Scientist: What is the target, and which antibody do we start from?

Colleague: The target is CMRF35-like molecule 2 from Carassius, and the sequence shown may be only one of its domains. The binder is an antibody Fv, with a heavy chain (HC) and a light chain (LC). Positions count straight along each chain as shown, not by an antibody numbering scheme.

Target sequence: MPPVIGREGDSVQIQCPYDEKHSTGMCLRSGTCLSKEVKYLCKGKCFTEDAQIIIQSDKGNVKNPKISVKDDTELSLFTVTMTELRAEDAGKYWCAVKDVFNLHIELMIIRKDDSSF

Starting design, HC and LC: VH: EVQLQESGPSLVKPSQTLSLTCSVTGDSISSRRISWIRKFPGNKLEYMGYINSDGDTNYHPSLKSRISITRDTSKNQYYLQLNSVTTEDTATYYCASRGGSVWGAGTTVTVSS VL: DIVLTQSPATLSVTPGDSVSLSCRASQSIQFFLHWYQQKSHESPRLLIKYMKFLESGIPSRFSGSGSGTDFTLSINSVETEDFGMYFCQQMYSSPWTFGGGTKLEIK

Predicted complex (target, then binder):
Amino acid sequence: MPPVIGREGDSVQIQCPYDEKHSTGMCLRSGTCLSKEVKYLCKGKCFTEDAQIIIQSDKGNVKNPKISVKDDTELSLFTVTMTELRAEDAGKYWCAVKDVFNLHIELMIIRKDDSSF
Amino acid sequence: EVQLQESGPSLVKPSQTLSLTCSVTGDSISSRRISWIRKFPGNKLEYMGYINSDGDTNYHPSLKSRISITRDTSKNQYYLQLNSVTTEDTATYYCASRGGSVWGAGTTVTVSS
Amino acid sequence: DIVLTQSPATLSVTPGDSVSLSCRASQSIQFFLHWYQQKSHESPRLLIKYMKFLESGIPSRFSGSGSGTDFTLSINSVETEDFGMYFCQQMYSSPWTFGGGTKLEIK
């Protein structure tokens, strides 16, 4: 899979599709559907000693204001937005649903001192 | 079970406004994204745009000046309005939901003088 | 706009054959590719989301593969109900676009 490209200082969206069976848990009378399965974005393979959990779909991580999350259960798509990118944000990220890994994503950062783009 | 049904005129004259309704049964539309897609003669499909559950819209850039997608949650209906039509707008129009898992039956609109 | 080129335009097969349909994108769309089937006088039917996720109710003889710019829909042992049009669609970049279609027909 080709890498996601971000520029230092800018924002990037990491988009994690998942299997339909993980997109719904309970639908309210209003038509709102709540997913029961937590989705993760990790730097490193999720649920291993080396992995850093970047954000979870059920928590909207308030600890890091540069990172936000949206789970679109109609599209089965979990999106993490990272702002104010730094070179150290580059690396291999993993989308996971509960204990199941769906996709891995390479994030590359174009550094500020390489402003050819 | 969710069902979608398009309705509206089958014939519209050039320069007029095309108005279509998508009626939804078996689900409340207040929490759903609805998309409008059309199929031209010759089997070409075009994604026209959508309206999110919060009411925000996204339109195909070539249609943005002429298209409006709206809804009425009390009637469980979505609406497509396409202004200033030409014969090139002749197509079968569909509404779809749940990321393309549910489609209406489609309604054919001919633009002709 | 991202152009999706489907090939072949028509594929003639006998029931029981296994086939592969190609969709090529004008630029990388990662895995943001969906496959639809449309039979005469019917609405499109979603088969596969995001390259490889089989939609609920779709037979397991359908599968998807590929990445980036080159994608394949595979049908293992075509059945008579599988004949019709097949479209790919990208949802990577707005506007979301469809391919021109492949007609799967009986030989």

Scientist: How does the starting design sit on the target?

Colleague: The model can't place it with any confidence, so no starting contact can be trusted. Everything we discuss, structures and outcomes alike, is computed; nothing has been tested at the bench.

Scientist: Take HC R32, in CDR-H1. What does R to P at position 32 do?

Colleague: Predicted binding is reduced, so the starting design remains the current lead. Neither version has a trustworthy pose, so the contacts can't say why. The change does swap a long, positively charged side chain for a short, uncharged one.

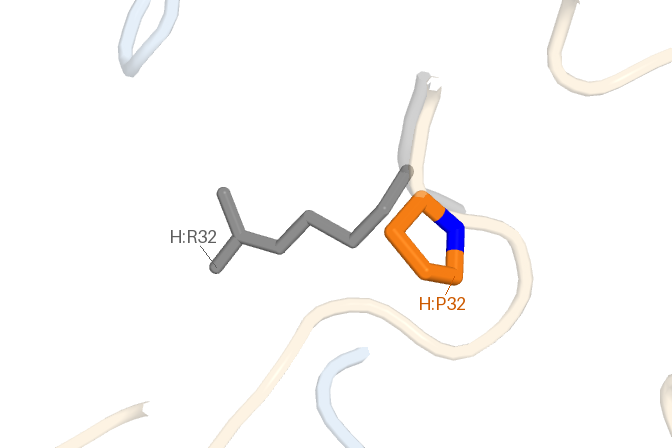
Close-up of HC R32 to P, old side chain gray and new one orange, with the old binder laid onto the new pose; target residues would be blue, but none is close enough to be drawn. Only one of the repeated predictions is pictured each time, with dashes for its possible hydrogen bonds; some don't hold up in repeat predictions, and the text doesn't count them.

Scientist: And R to N at HC position 98, in CDR-H3?

Colleague: This change is predicted to be deleterious, and the current lead stays put. N keeps some polarity but loses the charge and much of the length of R. Again there is no reliable pose on either side, so the cause stays open.

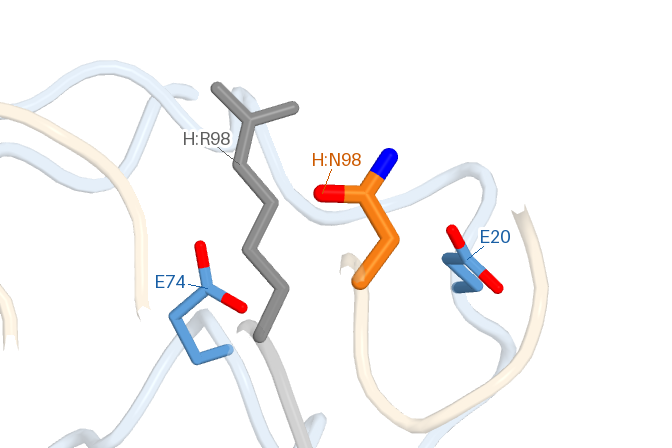
Close-up of HC R98 to N, with target residues E20 and E74 drawn.

Scientist: Now the light chain: F to M at position 32, in CDR-L1.

Colleague: Predicted binding is improved, and M32 is carried forward in the new current lead. The complex now settles into a pose that can be read, with M32 resting against the target's Q15 and L77. M is still greasy but more flexible than the flat ring of F, which may help it fit here. Since F32 had no readable contacts, that remains a guess.

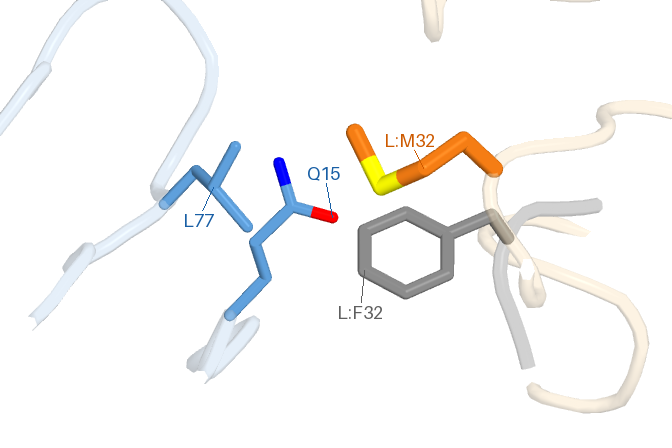
Close-up of LC F32 to M, with target residues Q15 and L77 drawn.

Scientist: With M32 in place, what about G to V at HC position 99, in CDR-H3?

Colleague: It is expected to reduce affinity, so G99 stays. G99 only grazes the target's E74 and L75. V99 makes a fuller contact with L75, yet LC W96 loses its own packing against that same residue. The likely reason is bulk: V seems to take space that the larger aromatic W96 was using.

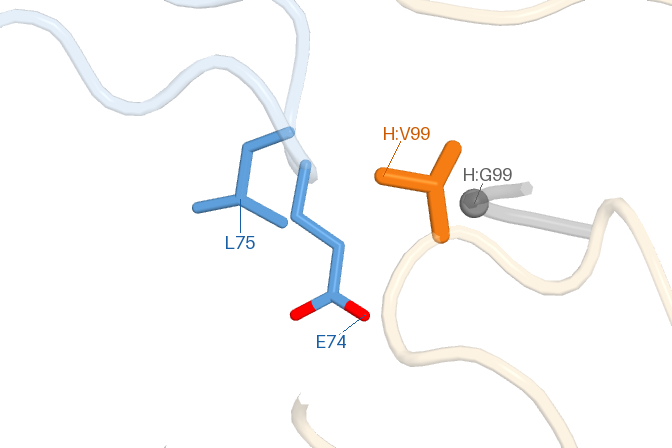
Close-up of HC G99 to V, with target residues E74 and L75 drawn.

Scientist: LC Y50 is in CDR-L2. How does Y to Q at position 50 fare?

Colleague: Predicted binding is greatly reduced, and the current lead keeps Y50. That Y lies against the target's P17 and L77, and its side chain hydrogen-bonds to the backbone of L75. With Q50, the model no longer finds a dependable pose. Q is polar but has no aromatic ring, so the loss of that broad greasy surface is a plausible cause.

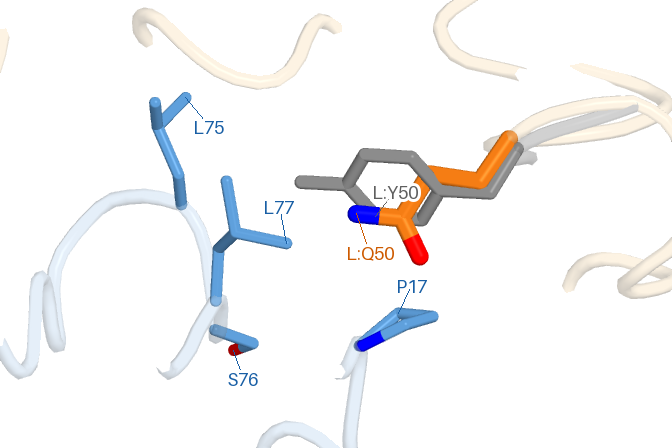
Close-up of LC Y50 to Q, with the Q design laid onto the earlier design's pose and target residues P17, L75, S76 and L77 drawn.

Scientist: Back to CDR-H1, with R to P at HC position 33.

Colleague: A large drop in predicted binding, so R33 is retained. R33 forms a salt bridge with the target's D72 and sits against E74. P33 leaves no confident placement at all. P carries no charge, so it can't replace the pairing with D72, which probably accounts for much of the damage.

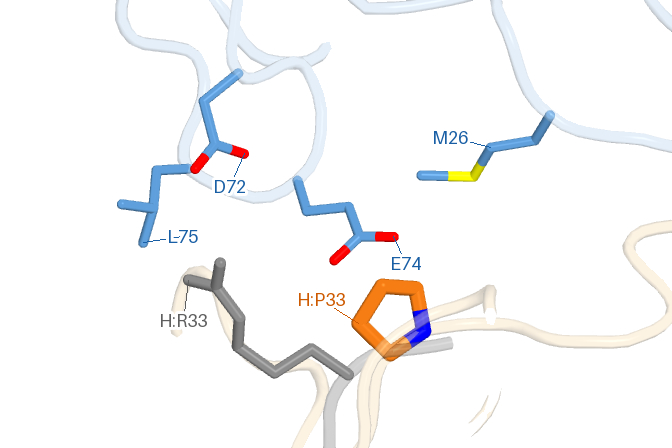
Close-up of HC R33 to P, with target residues M26, D72, E74 and L75 drawn.

Scientist: In the same loop, what does I to V at HC position 29 do?

Colleague: It is predicted to be neutral, and the current lead goes on with I29. Both side chains rest against the target's M26, while the neighboring HC S30 picks up a contact with the target's R29. I and V are both greasy and close in size, which fits the lack of effect.

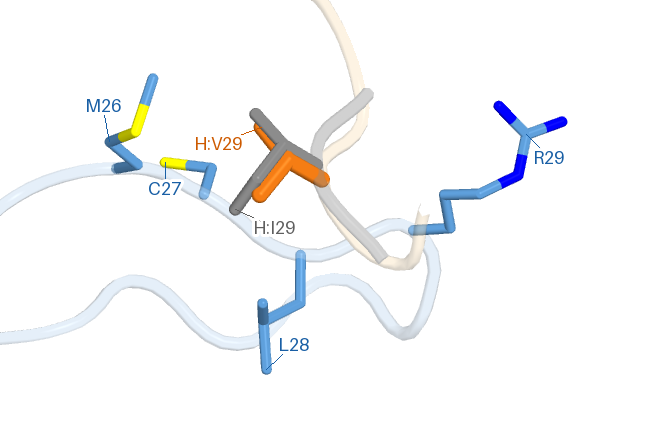
Close-up of HC I29 to V, with target residues M26, C27, L28 and R29 drawn.

Scientist: HC position 99 again, this time G to D.

Colleague: This change is predicted to be strongly deleterious, and G99 stays. The light touch of G99 on the target's E74 and L75 gives way to a design with no reliable pose. D brings a negative charge close to E74, also negative, so repulsion is a reasonable suspect.

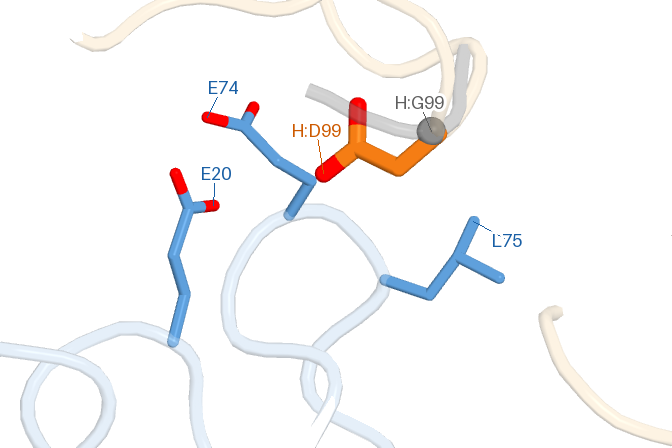
Close-up of HC G99 to D, with the D design laid onto the earlier design's pose and target residues E20, E74 and L75 drawn.

Scientist: And S to R at HC position 53, in CDR-H2?

Colleague: Affinity is expected to fall sharply, so the current lead keeps S53. The S makes only slight contact with the target's E74. On charge alone, R might be expected to suit that neighbor, but the pose is lost. R is far larger than S, so crowding is possible, though no contacts remain to show it.

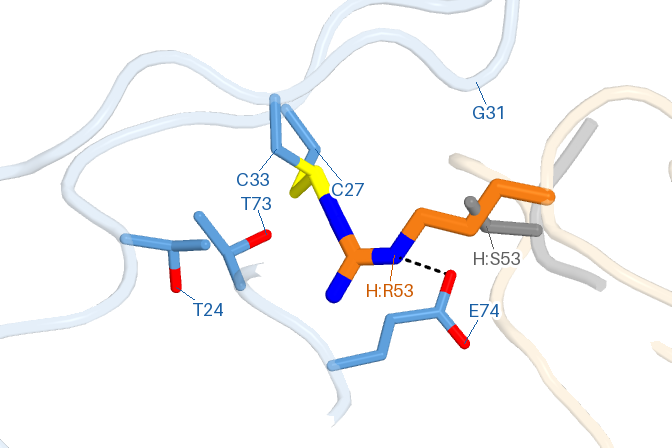
Close-up of HC S53 to R, with target residues T24, C27, G31, C33, T73 and E74 drawn.

Scientist: Next to M32 in CDR-L1 is LC F31. What does F to Y at position 31 do?

Colleague: Predicted binding is improved, and Y31 joins M32 in the current lead. F31 rests against the target's M1, Q15 and P17; Y31 keeps M1, gives up the other two and meets L103. Y retains the aromatic ring and adds a polar hydroxyl, which may suit this mixed surface. The contacts alone don't account for the gain.

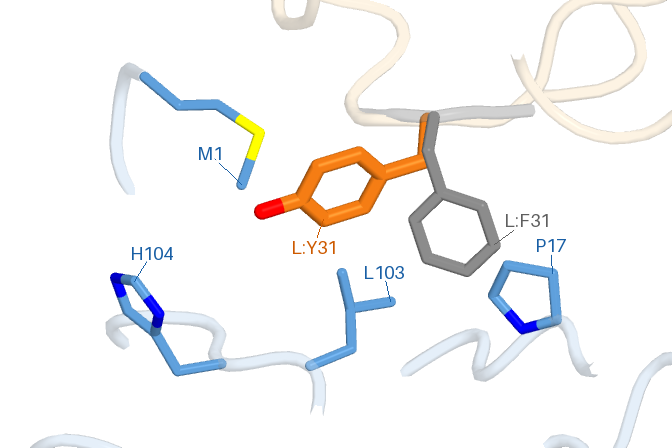
Close-up of LC F31 to Y, with the old binder laid onto the new pose and target residues M1, P17, L103 and H104 drawn.

Scientist: What about Y to T at LC position 92, in CDR-L3?

Colleague: It is expected to enhance affinity, so T92 is carried forward too. Y92 only skims the target's Q15, whereas T92 hydrogen-bonds to Q15 through both its backbone and its side chain. Nearby, the side chain of LC Q30 now hydrogen-bonds to the backbone of the target's P2 and packs against V4, and the side chain of Y31 bonds to the backbone of H104. T is smaller than Y and still polar, which may let the two surfaces settle closer together.

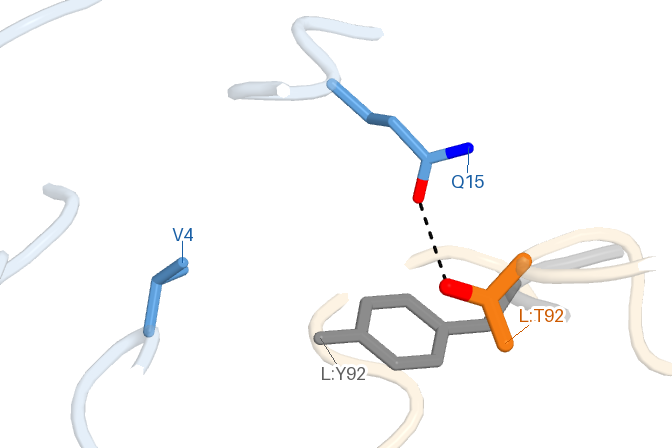
Close-up of LC Y92 to T, with target residues V4 and Q15 drawn.

Scientist: On this newer lead, how does G to S at HC position 99 do?

Colleague: Predicted binding is reduced, and G99 remains. S99 has the same faint contact with the target's E74 and L75 as G did, so the differences lie elsewhere. HC R33 gains a salt bridge with E74 but no longer packs on L75, and the backbone bond from LC T92 to Q15 disappears. Even a small added side chain may disturb this tight spot.

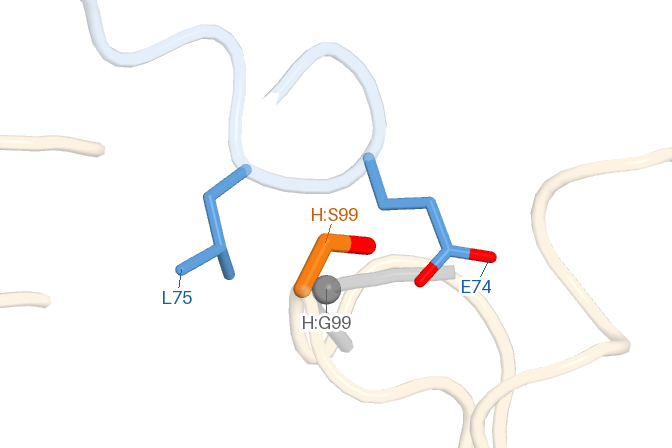
Close-up of HC G99 to S, with target residues E74 and L75 drawn.

Scientist: LC F53 is in CDR-L2. What does F to Y at position 53 do?

Colleague: That one is predicted to be deleterious, so F53 stays in the current lead. F53 packs against the target's P17, Y18, D19 and F101. Y53 has only loose contact with P17, F101 and L103, although LC M51 gains a contact with M1. The extra hydroxyl probably sits poorly in a largely greasy contact.

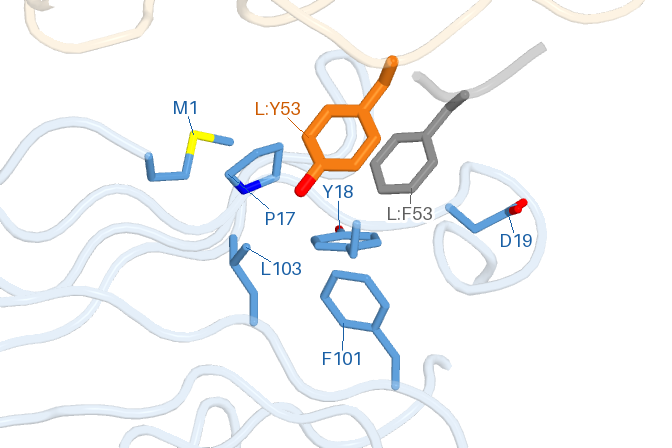
Close-up of LC F53 to Y, with target residues M1, P17, Y18, D19, F101 and L103 drawn.

Scientist: Now that there is a pose to read, what about R to L at HC position 98?

Colleague: It is expected to reduce affinity, and the current lead retains R98. The R side chain hydrogen-bonds to the backbone of the target's G31; L98 packs on L75 instead. HC R33 gains a salt bridge with E74 but leaves L75, and the T92 backbone bond to Q15 is lost. L is greasy and can't make the hydrogen bond that R makes, a likely part of the cost.

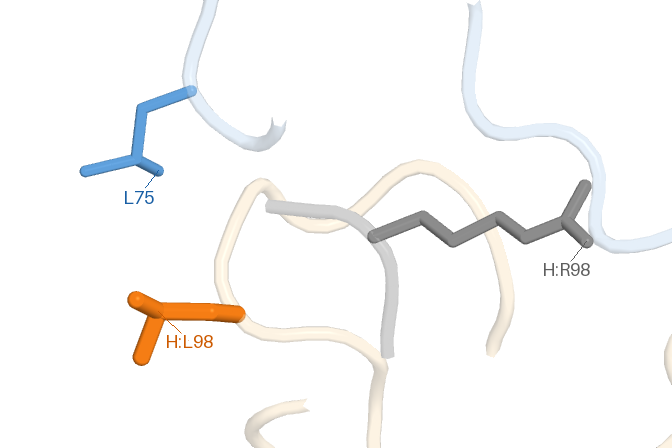
Close-up of HC R98 to L, with the old binder laid onto the new pose and target residue L75 drawn.

Scientist: And R to P at HC position 33 once more, on the lead that now has Y31, M32 and T92?

Colleague: Predicted binding is again greatly reduced, and R33 stays. Here R33 pairs with the target's D72, hydrogen-bonds to E74 through its backbone and packs on L75. P33 only rests against E74, and the whole pose shifts. HC S28, I29 and S30 pick up contacts with the target's M26 and R29, while LC S28 and Q30 lose theirs with M1 and P2. As before, the missing positive charge is the simplest explanation.

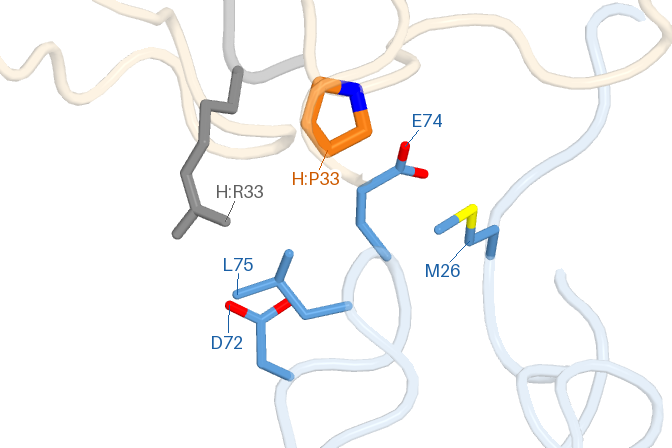
Close-up of HC R33 to P on the later lead, with target residues M26, D72, E74 and L75 drawn.

Scientist: LC S28, in CDR-L1, touches P2. What does S to F at position 28 do?

Colleague: A large predicted loss of binding, so S28 is kept. F28 reaches more of the target than S did, spreading over M1, P2, P3 and V4. But LC Q30 loses its contact with M1 and its side-chain bond to the backbone of P2. The large ring probably crowds Q30 out.

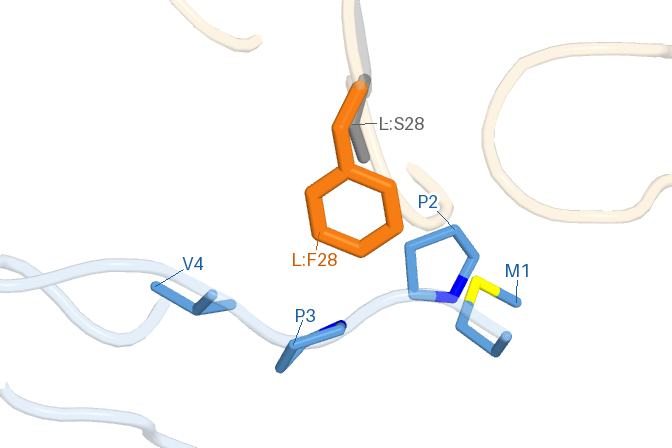
Close-up of LC S28 to F, with target residues M1, P2, P3 and V4 drawn.

Scientist: And S to F at HC position 97, in CDR-H3?

Colleague: Predicted binding is unchanged, and the current lead keeps S97. S97 barely meets the target's E74, and F97 has no steady contact with the target. A position that contributes so little would be expected to tolerate a change in size.

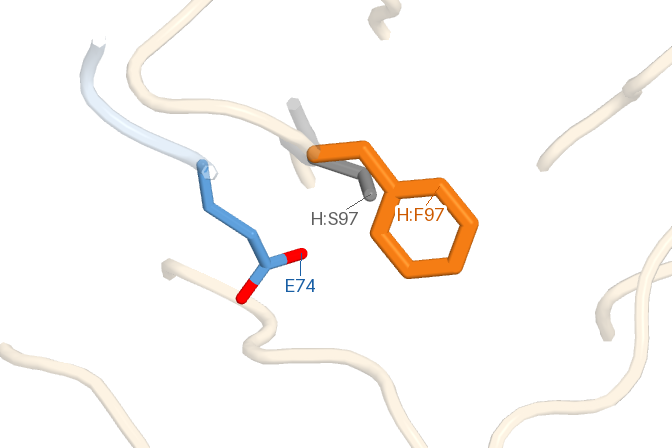
Close-up of HC S97 to F, with target residue E74 drawn.

Scientist: So which design comes out best overall?

Colleague: The one carrying three LC changes: F to Y at position 31, F to M at position 32 and Y to T at position 92. Its predicted binding is far better than that of the starting design, though its modelled interface is only moderately confident.

Final design, HC and LC: VH: EVQLQESGPSLVKPSQTLSLTCSVTGDSISSRRISWIRKFPGNKLEYMGYINSDGDTNYHPSLKSRISITRDTSKNQYYLQLNSVTTEDTATYYCASRGGSVWGAGTTVTVSS VL: DIVLTQSPATLSVTPGDSVSLSCRASQSIQYMLHWYQQKSHESPRLLIKYMKFLESGIPSRFSGSGSGTDFTLSINSVETEDFGMYFCQQMTSSPWTFGGGTKLEIK

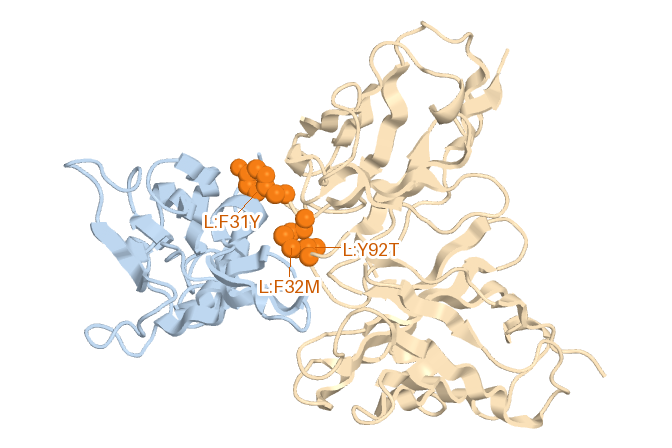
The whole final complex, with the target pale blue, the binder pale orange and the side chains that differ from the start shown as orange spheres.

Scientist: What does this target want from a binder, then?

Colleague: The predictions favor positive charge on the heavy chain, facing the target's acidic D72 and E74. R33 matters most there, since P fails badly on two different leads. R32 pairs with E74 in the final model, and R98 bonds to the backbone of G31; the changes tried at both are predicted to hurt. HC position 99 favors G: V and S are worse, and acidic D is worse still. S53 should stay small, at least compared with R, while positions 29 and 97 tolerate the changes tried.

On the light chain, the predictions favor aromatic rings at Y50 and F53 against the greasy patch around P17, with the hydroxyl useful at 50 but not at 53. Y suits position 31, flexible M suits 32, and small, polar T suits 92, where it bonds to Q15. Position 28 should stay small so that Q30 can reach the target's first residues. W96 on L75 and K49 paired with E20 also look worth keeping, though neither was varied. LC E55 lies near E20 with the same negative charge, a possible weak point that is likewise untested. Above all, avoid added acid near E74, bulk in the tight spots, and the loss of R33.